The target is the competence protein ComFB from Bacillus subtilis.

Target sequence: MLVNSKEIVMKELLDRYMDQLHMACTCQVCQNDVLALSLNKVSPSYVTDFKKIAYTKAELVDKQKNTAMLVILAESAAVVSESPSDLCQTKQEEAFIN

The site considered here is mostly helical. One ComFB helix presents a stretch from Lys63 to Glu82, in which nonpolar residues such as Leu70, Val71, Ala74 and Ala78 lie among polar and charged ones. Beside it are Tyr17, Gln20 and Leu21 and a loop containing His22. The binder is a 69-residue helical minibinder.

Starting sequence: NLNDAPMTPAEARAFFRQLARQLAEFPTSDDAIEAVRSALRSLRRRADSMSRAEQRFLRILLTLVEILN

A model of the two together, with the target as the first chain:
């Protein structure tokens, strides 16, 4: 199995720090938009041994070792919160009511 | 950087990218927090008027301080 380990780590960081990112909407569409913006700004790290991902996750979620990824994640969260996609569940619910 | 004019979106992105590179070089959260505090002091010299780009940058900086604490 070929996996980009950065996808797994970035999602773990988003899940761990979501409350502190102060996103205006945390629906799955907004989370995926944050992940897409963030992953497009980092170098991919492909692995074929899924068991090695467990070691990578532990190392990469340490705040001191992942500061650059956390900065990118916080930037992406701010961008998405200021301009949510039209697919955002909150926007679709508001459009339906209005 | 030292003028009173609001940052453009491009300038704010460049400043944030430079901060991210600096933070990646610091091995401890204390050093990273000090880098964020220094960036906040730079913004306060312009506190009487803030553009949307500066408001976004301030929000990002405040988020980083909370995460790195």
């Amino acid at each position: 199995m070929l996996v980009n380990s950065k996808e797994i780590v970035m999602k773990e960081l988003l899940d761990r720090y979501m409350d502190q990112l102060h996103m205006a909407c945390t629906c799955q569409v907004c989370q995926n938009d944050v992940l897409a913006l963030s992953l497009n700004k980092v170098s991919p790290s492909y692995v074929t041994d899924f068991k090695k991902i467990a070691y990578t996750k532990a190392e990469l979620v340490d705040k001191q070792k992942n500061t650059a990824m956390l900065v990118i994640l916080a930037e992406s969260a701010a961008v998405v919160s200021e301009s949510p996609s039209d697919l955002c569940q909150t926007k679709q619910e508001e459009a339906f009511i209005n | 950087n030292l003028n009173d004019a609001p940052m453009t979106p491009a300038e704010a992105r460049a400043f944030f990218r430079q901060l991210a590179r600096q933070l990646a070089e610091f091995p401890t959260s204390d050093d990273a927090i000090e880098a964020v505090r220094s960036a906040l002091r730079s913004l306060r010299r312009r506190a009487d008027s803030m553009s949307r780009a500066e408001q976004r940058f301030l929000r990002i900086l405040l988020t980083l301080v909370e995460i790195l604490n």

All structures and outcomes below are computed, so each change in binding is a prediction and not a measurement. The starting binder cannot be placed on ComFB with any confidence, and each design is made from the best design so far.

The first design carries Glu66Lys in the binder's third helix, where the glutamate has no contacts that can be assigned. Against the target, it is predicted to fare as poorly as the start. Reversing this charge leaves the binding mode unresolved, and the substitution is dropped.

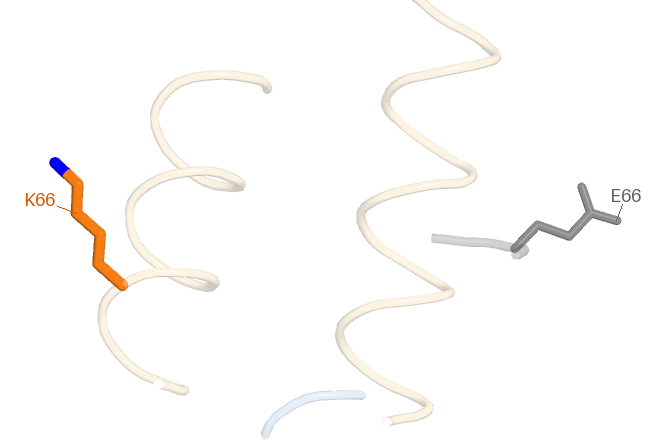
Glu66Lys is shown with the old binder laid onto the new pose, the old side chain gray and the new one orange; target residues would be blue, but none is close enough to draw. In every panel, a dashed line is a polar contact in that particular model; some don't hold up in repeat predictions, and the text doesn't count them.

Thr63Val replaces a hydroxyl with a methyl group in the same helix, again at a residue with no assignable partners. The variant's predicted grip neither tightens nor loosens. With the binder still not reliably placed, this says little about what the position prefers, and threonine stays.

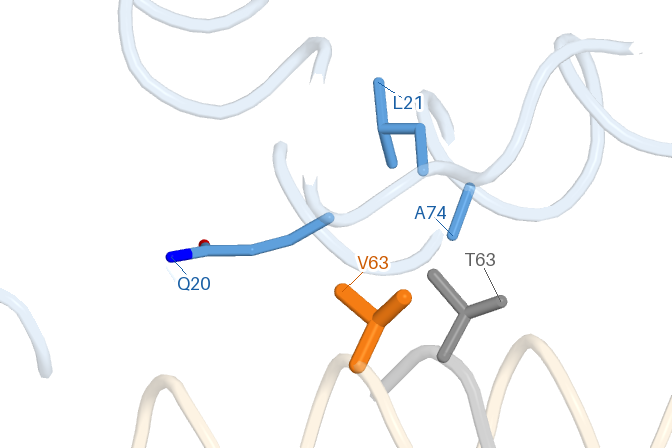
Thr63Val is shown with target residues Gln20, Leu21 and Ala74.

Phe16Ile exchanges an aromatic ring in the first helix, its contacts likewise unknown, for a smaller branched side chain. In silico, affinity improves greatly. The binder now takes up a defined position, although Ile16 makes no lasting contact with ComFB. The effect is probably indirect, perhaps through the packing of the binder's own helices. This becomes the best design so far.

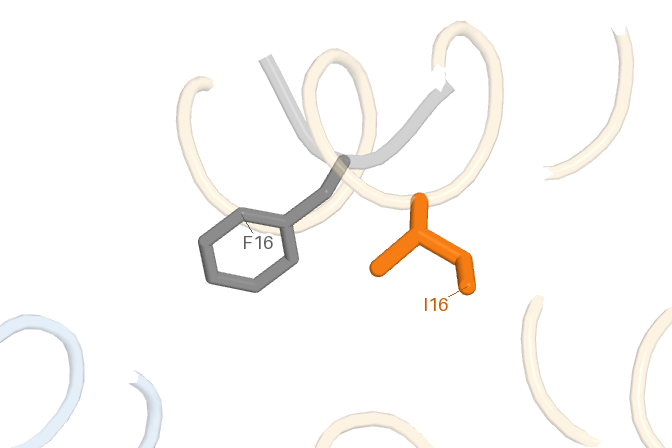
Phe16Ile is shown with the old binder laid onto the new pose and no target residue near enough to draw.

Phe57Tyr adds a hydroxyl to a third-helix ring that rests on the target's Ala74 and Glu75. Carrying it, the modelled complex appears less stable. Tyrosine keeps both partners, but binder residues Leu23 and Leu61 lose the target's Val71, while binder Phe26 gains contacts around the target's Thr67. The hydroxyl may be awkward to bury and so shift the binder. Phenylalanine is retained.

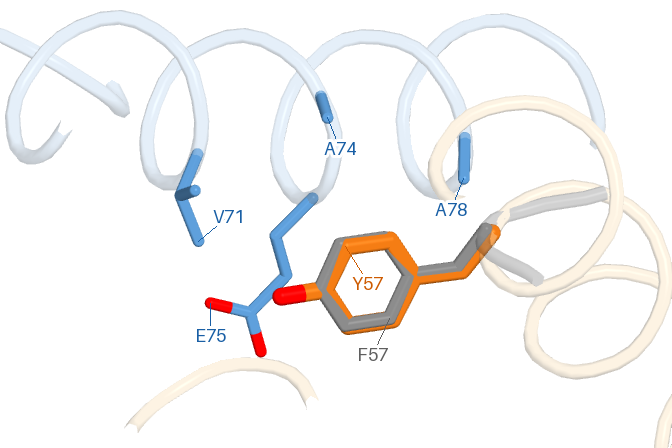
Phe57Tyr is shown with target residues Val71, Ala74, Glu75 and Ala78.

Leu2Phe and Leu68Ile together alter the loops at the binder's two ends. Leu2 has no regular partner on ComFB, whereas Leu68 lies against the target's Thr67 and Leu70. The model suggests that the pair leaves affinity lower than before, and the design is set aside. Phe2 stays off the target, Ile68 only grazes Thr67, and binder Leu61 loses the target's Val71. Poorer packing at position 68 is a plausible cause, but the two substitutions are not separated.

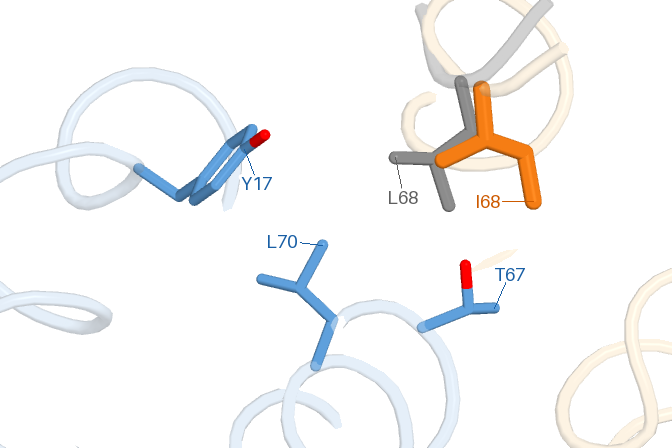
Leu68Ile is shown with target residues Tyr17, Thr67 and Leu70.

Arg56Leu replaces a third-helix arginine that hydrogen-bonds to the backbone of the target's His22, lies across Ala78 and Ser81, and forms a salt bridge with Glu82. The predicted result is a slight regression, so arginine stays. Leucine touches Ala78, Ser81 and Glu82 but can make neither polar interaction. New backbone hydrogen bonds to the target's Lys63 and Gln64 may offset part of the loss.

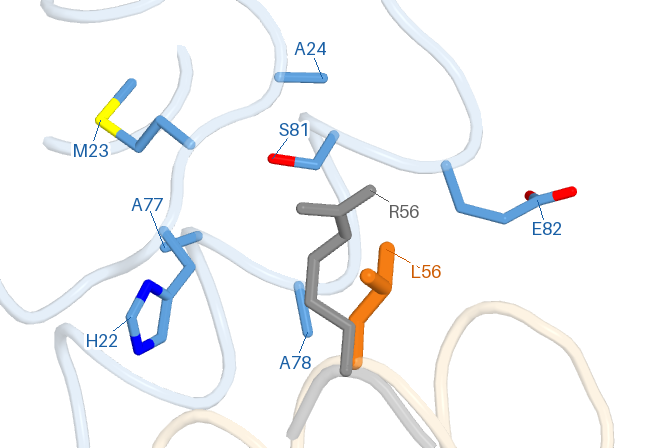
Arg56Leu is shown with target residues including His22, Ala78, Ser81 and Glu82.

Arg56Ile puts a β-branched side chain in place of the same arginine. The variant's computed grip is about unchanged, and it is not adopted. Isoleucine meets the same three target residues as leucine. Together the two designs suggest that nonpolar contact here can stand in for much of what the arginine provides.

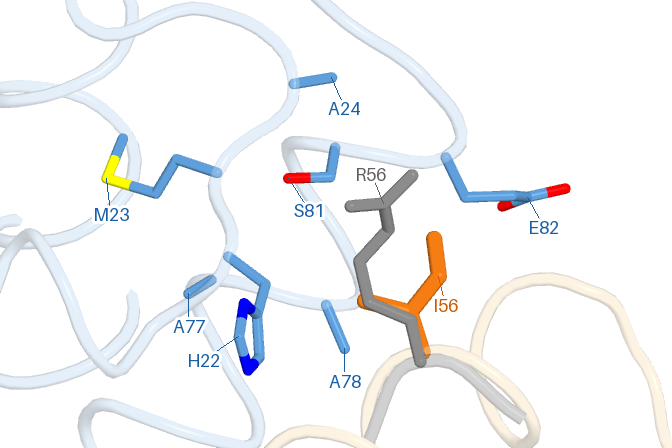
Arg56Ile is shown with target residues including His22, Ala78, Ser81 and Glu82.

Leu68Phe enlarges the binder residue that sits against the target's Thr67 and Leu70. In silico, affinity declines sharply, and the substitution is rejected. The binder no longer has a dependable position on ComFB, so no new contacts can be read. A rigid ring is probably too bulky for this spot.

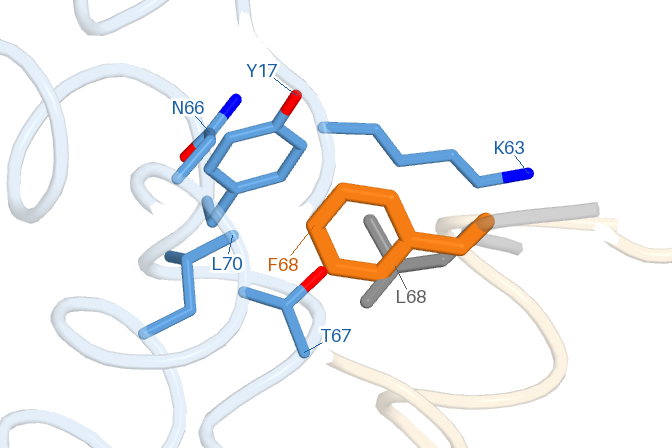
Leu68Phe is shown with target residues Tyr17, Lys63, Asn66, Thr67 and Leu70.

Leu64Ile, in the third helix, is combined with Leu68Ile. Both leucines touch the target's Leu70, and Leu68 also reaches Thr67. With these substitutions, the modelled complex appears far less stable, and the design is discarded. Ile64 keeps Leu70 and adds the target's Ala74, but Ile68 holds only Thr67, and binder Arg52 no longer lies against the target's Glu82. Moving two neighbouring branch points may reseat the helix, though neither change can be blamed alone.

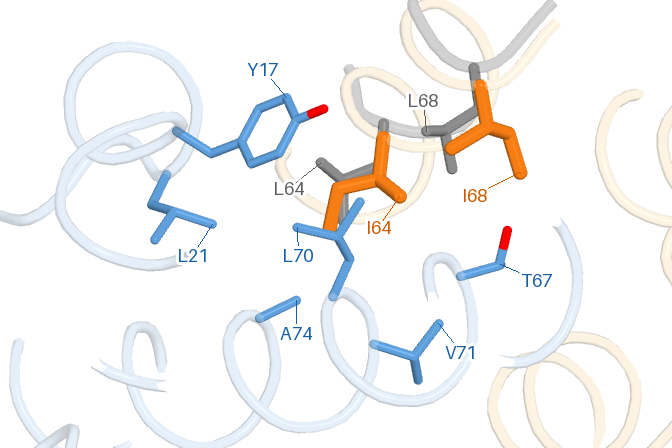
Leu64Ile and Leu68Ile are shown with target residues including Thr67, Leu70, Val71 and Ala74.

Another design pairs Leu68Ile with Ala53Val, at a third-helix alanine that touches only the target's Glu82. The model suggests that the pair leaves affinity higher than before. Val53 reaches the target's Ala78 and Val79 as well as Glu82, while Ile68 merely brushes the leucine's former partners. Better coverage of a nonpolar patch by valine is the likeliest explanation, although Ala53Val is not tested alone. Both substitutions are carried forward.

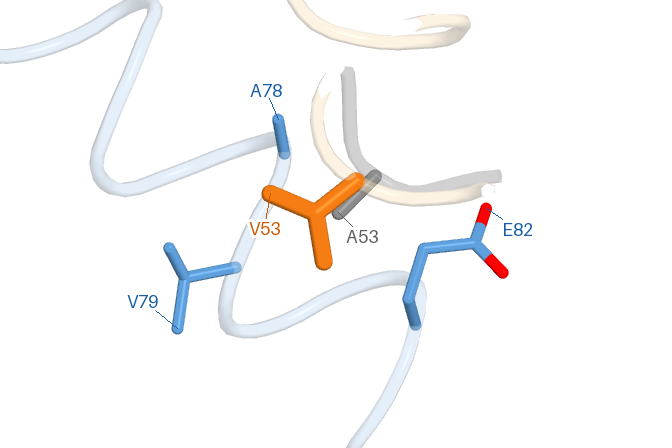
Ala53Val is shown with target residues Ala78, Val79 and Glu82.

Leu2Phe returns alongside Asp31Glu and Ser42Arg, both in the second helix. None of the three original residues consistently touches ComFB. The design is predicted to be a slight improvement on the best so far, and all three substitutions are kept. The new side chains also stay off the target, so the contacts do not explain the gain.

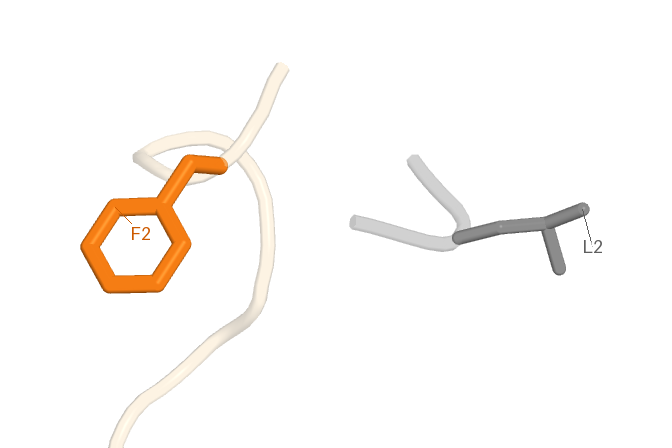
Leu2Phe is shown with the old binder laid onto the new pose and no target residue near enough to draw.

Thr28Ala trims a residue in the loop after the first helix, where threonine leans on the target's Lys63. The variant's predicted grip loosens. Alanine makes no lasting contact, and the neighbouring Pro27 comes away from the target's Lys63, Gln64 and Thr67, although nearby binder residues gain contacts with Val71 and Lys63. Threonine may help seat the loop in this particular sequence, and it is retained.

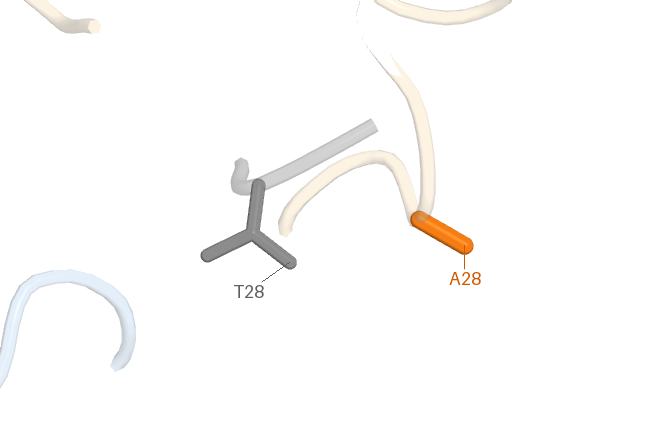
Thr28Ala is shown with the old binder laid onto the new pose and no target residue near enough to draw.

Thr63Tyr replaces a third-helix threonine that now rests on the target's Gln20 and hydrogen-bonds to His22. In silico, affinity falls far below that of the best design so far. Tyrosine lies against His22, but the hydrogen bond and the Gln20 contact are gone, and binder Pro27 again loses its partners. The ring seems too large for the space and is not kept.

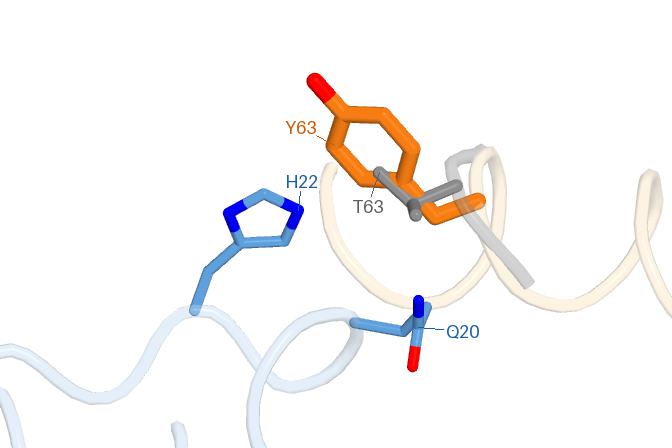
Thr63Tyr is shown with target residues Gln20 and His22.

Thr63Ser keeps the hydroxyl of that threonine and removes its methyl group. Carrying it, the modelled complex appears less stable, so threonine stays. Serine preserves both local interactions, yet the salt bridge from binder Arg17 to the target's Glu75 is lost, as is part of binder Pro27's packing. The methyl may help set the binder's orientation here, but the local contacts do not account for the decline.

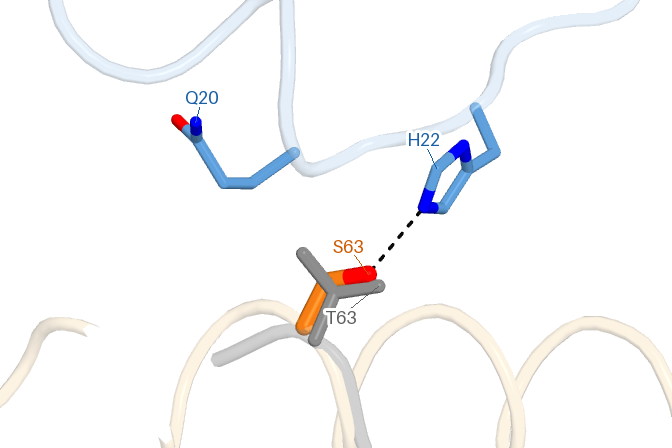
Thr63Ser is shown with target residues Gln20 and His22.

Ile33Lys places a charge on the second helix, at a residue with no regular contact with ComFB. The model suggests that it leaves affinity slightly higher, and it is carried forward. Lys33 also stays off the target, but binder Ala20 now meets the target's Val71, and the backbone of binder Glu25 hydrogen-bonds to the target's Gln64. A small adjustment of the first helix may be responsible.

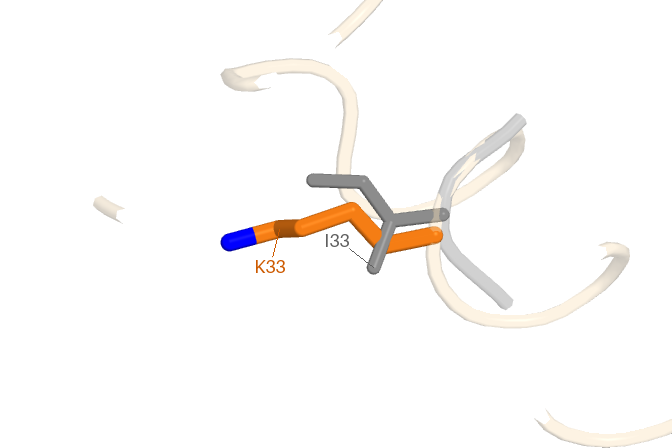
Ile33Lys is shown with no target residue near enough to draw.

Ile68Ser puts a small polar residue where the binder's isoleucine now lies against the target's Leu70. The predicted result is a large regression, and isoleucine stays. Serine holds no steady contact, several contacts around the end of the first helix are lost, and binder Arg17 comes close to the like-charged Lys41 of ComFB. Taken with Leu68Phe, this suggests that the position needs an aliphatic side chain of moderate size.

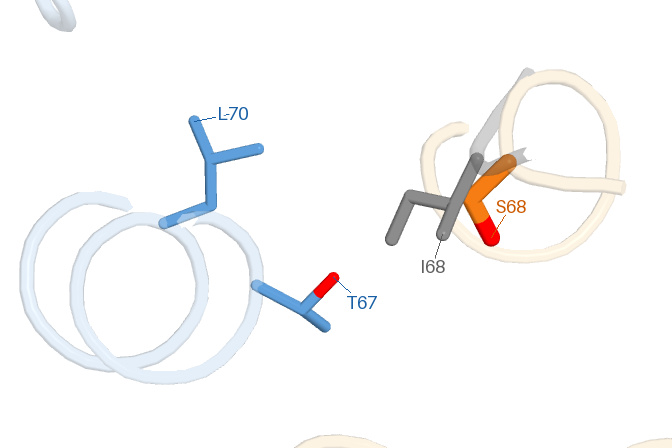
Ile68Ser is shown with target residues Thr67 and Leu70.

Pro27Ser alters the binder loop residue that nestles against the target's Lys63, Gln64 and Thr67. The variant's computed grip loosens, and proline is retained. Serine still touches Lys63 and Thr67 and adds a backbone hydrogen bond to Lys63, but it gives up Gln64, and binder Ala20 and Ala24 each lose a contact. Proline's ring probably supplies both packing surface and a stiffer loop.

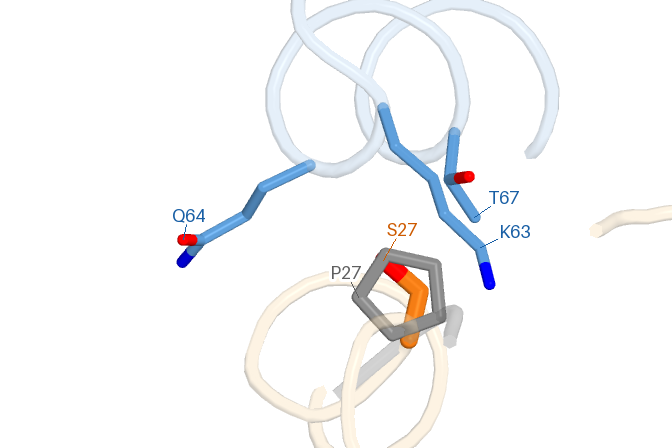
Pro27Ser is shown with target residues Lys63, Gln64 and Thr67.

Thr28Ala and Thr63Ser are then combined, replacing the threonine that touches the target's Lys63 and the one that engages Gln20 and His22. In silico, affinity is about on par with the best design so far, which remains unchanged. Ser63 keeps its partners, Ala28 just grazes the target's Gln64, and binder Arg17 loses its salt bridge. Binder Ala32 and Ala35 now reach the target's Thr67, hinting at a compensating shift. Each substitution alone is unfavourable in the earlier sequence lacking Lys33, so their effects appear to depend on context.

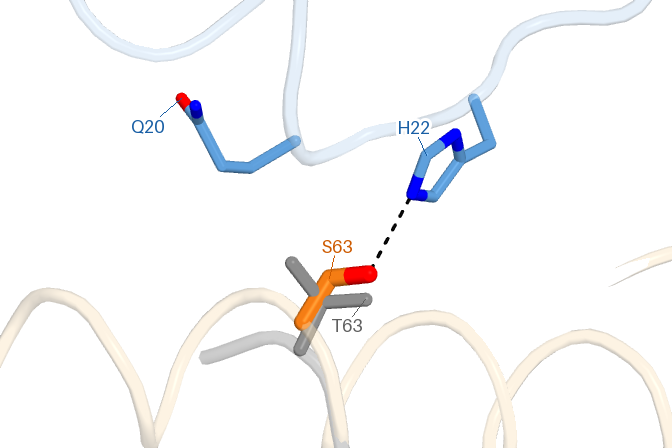
Thr63Ser, from the design that also carries Thr28Ala, is shown with target residues Gln20 and His22.

The best design overall is the one that adds Ile33Lys to Leu2Phe, Phe16Ile, Asp31Glu, Ser42Arg, Ala53Val and Leu68Ile. It is predicted to bind far better than the start, with a confidently modelled interface.

Final sequence: NFNDAPMTPAEARAFIRQLARQLAEFPTSDEAKEAVRSALRRLRRRADSMSRVEQRFLRILLTLVEIIN

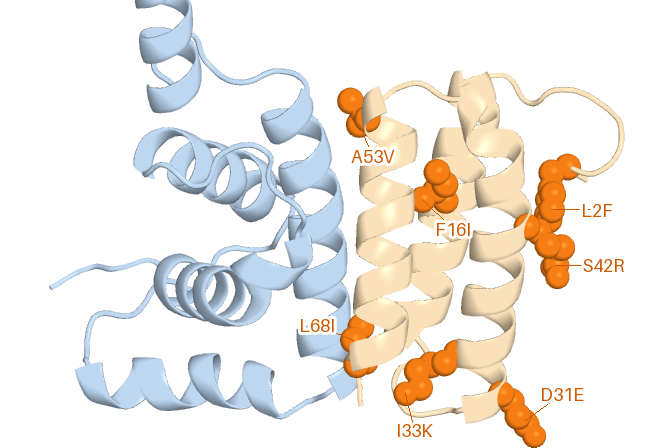
The whole final complex is shown with the target pale blue, the binder pale orange and the side chains that differ from the start as orange spheres.

The predictions favor a binder whose third helix lays nonpolar side chains along ComFB: Val53 on the target's Ala78 and Val79, Phe57 on Ala74 and Glu75, Ile60 between Leu21 and Ala78, Leu61 on Val71, Leu64 on Leu70, and Ile67 on Tyr17. Just past that helix, position 68 is best served by leucine or isoleucine against the target's Leu70. Polar contacts border this strip, with binder Thr63 bonding to the target's His22, binder Arg17 pairing with Glu75, and binder Arg52 and Arg56 pairing with Glu82, although position 56 also tolerates isoleucine. The binder's Pro27 and Thr28 form a second foothold around the target's Lys63, and away from the interface isoleucine is strongly preferred to phenylalanine at binder position 16.

The predictions argue most strongly against phenylalanine or serine at binder position 68, tyrosine at 63, and isoleucine at both 64 and 68. Tyrosine at 57 and serine at 27 are also disfavored, as is trimming either Thr28 or Thr63 on its own.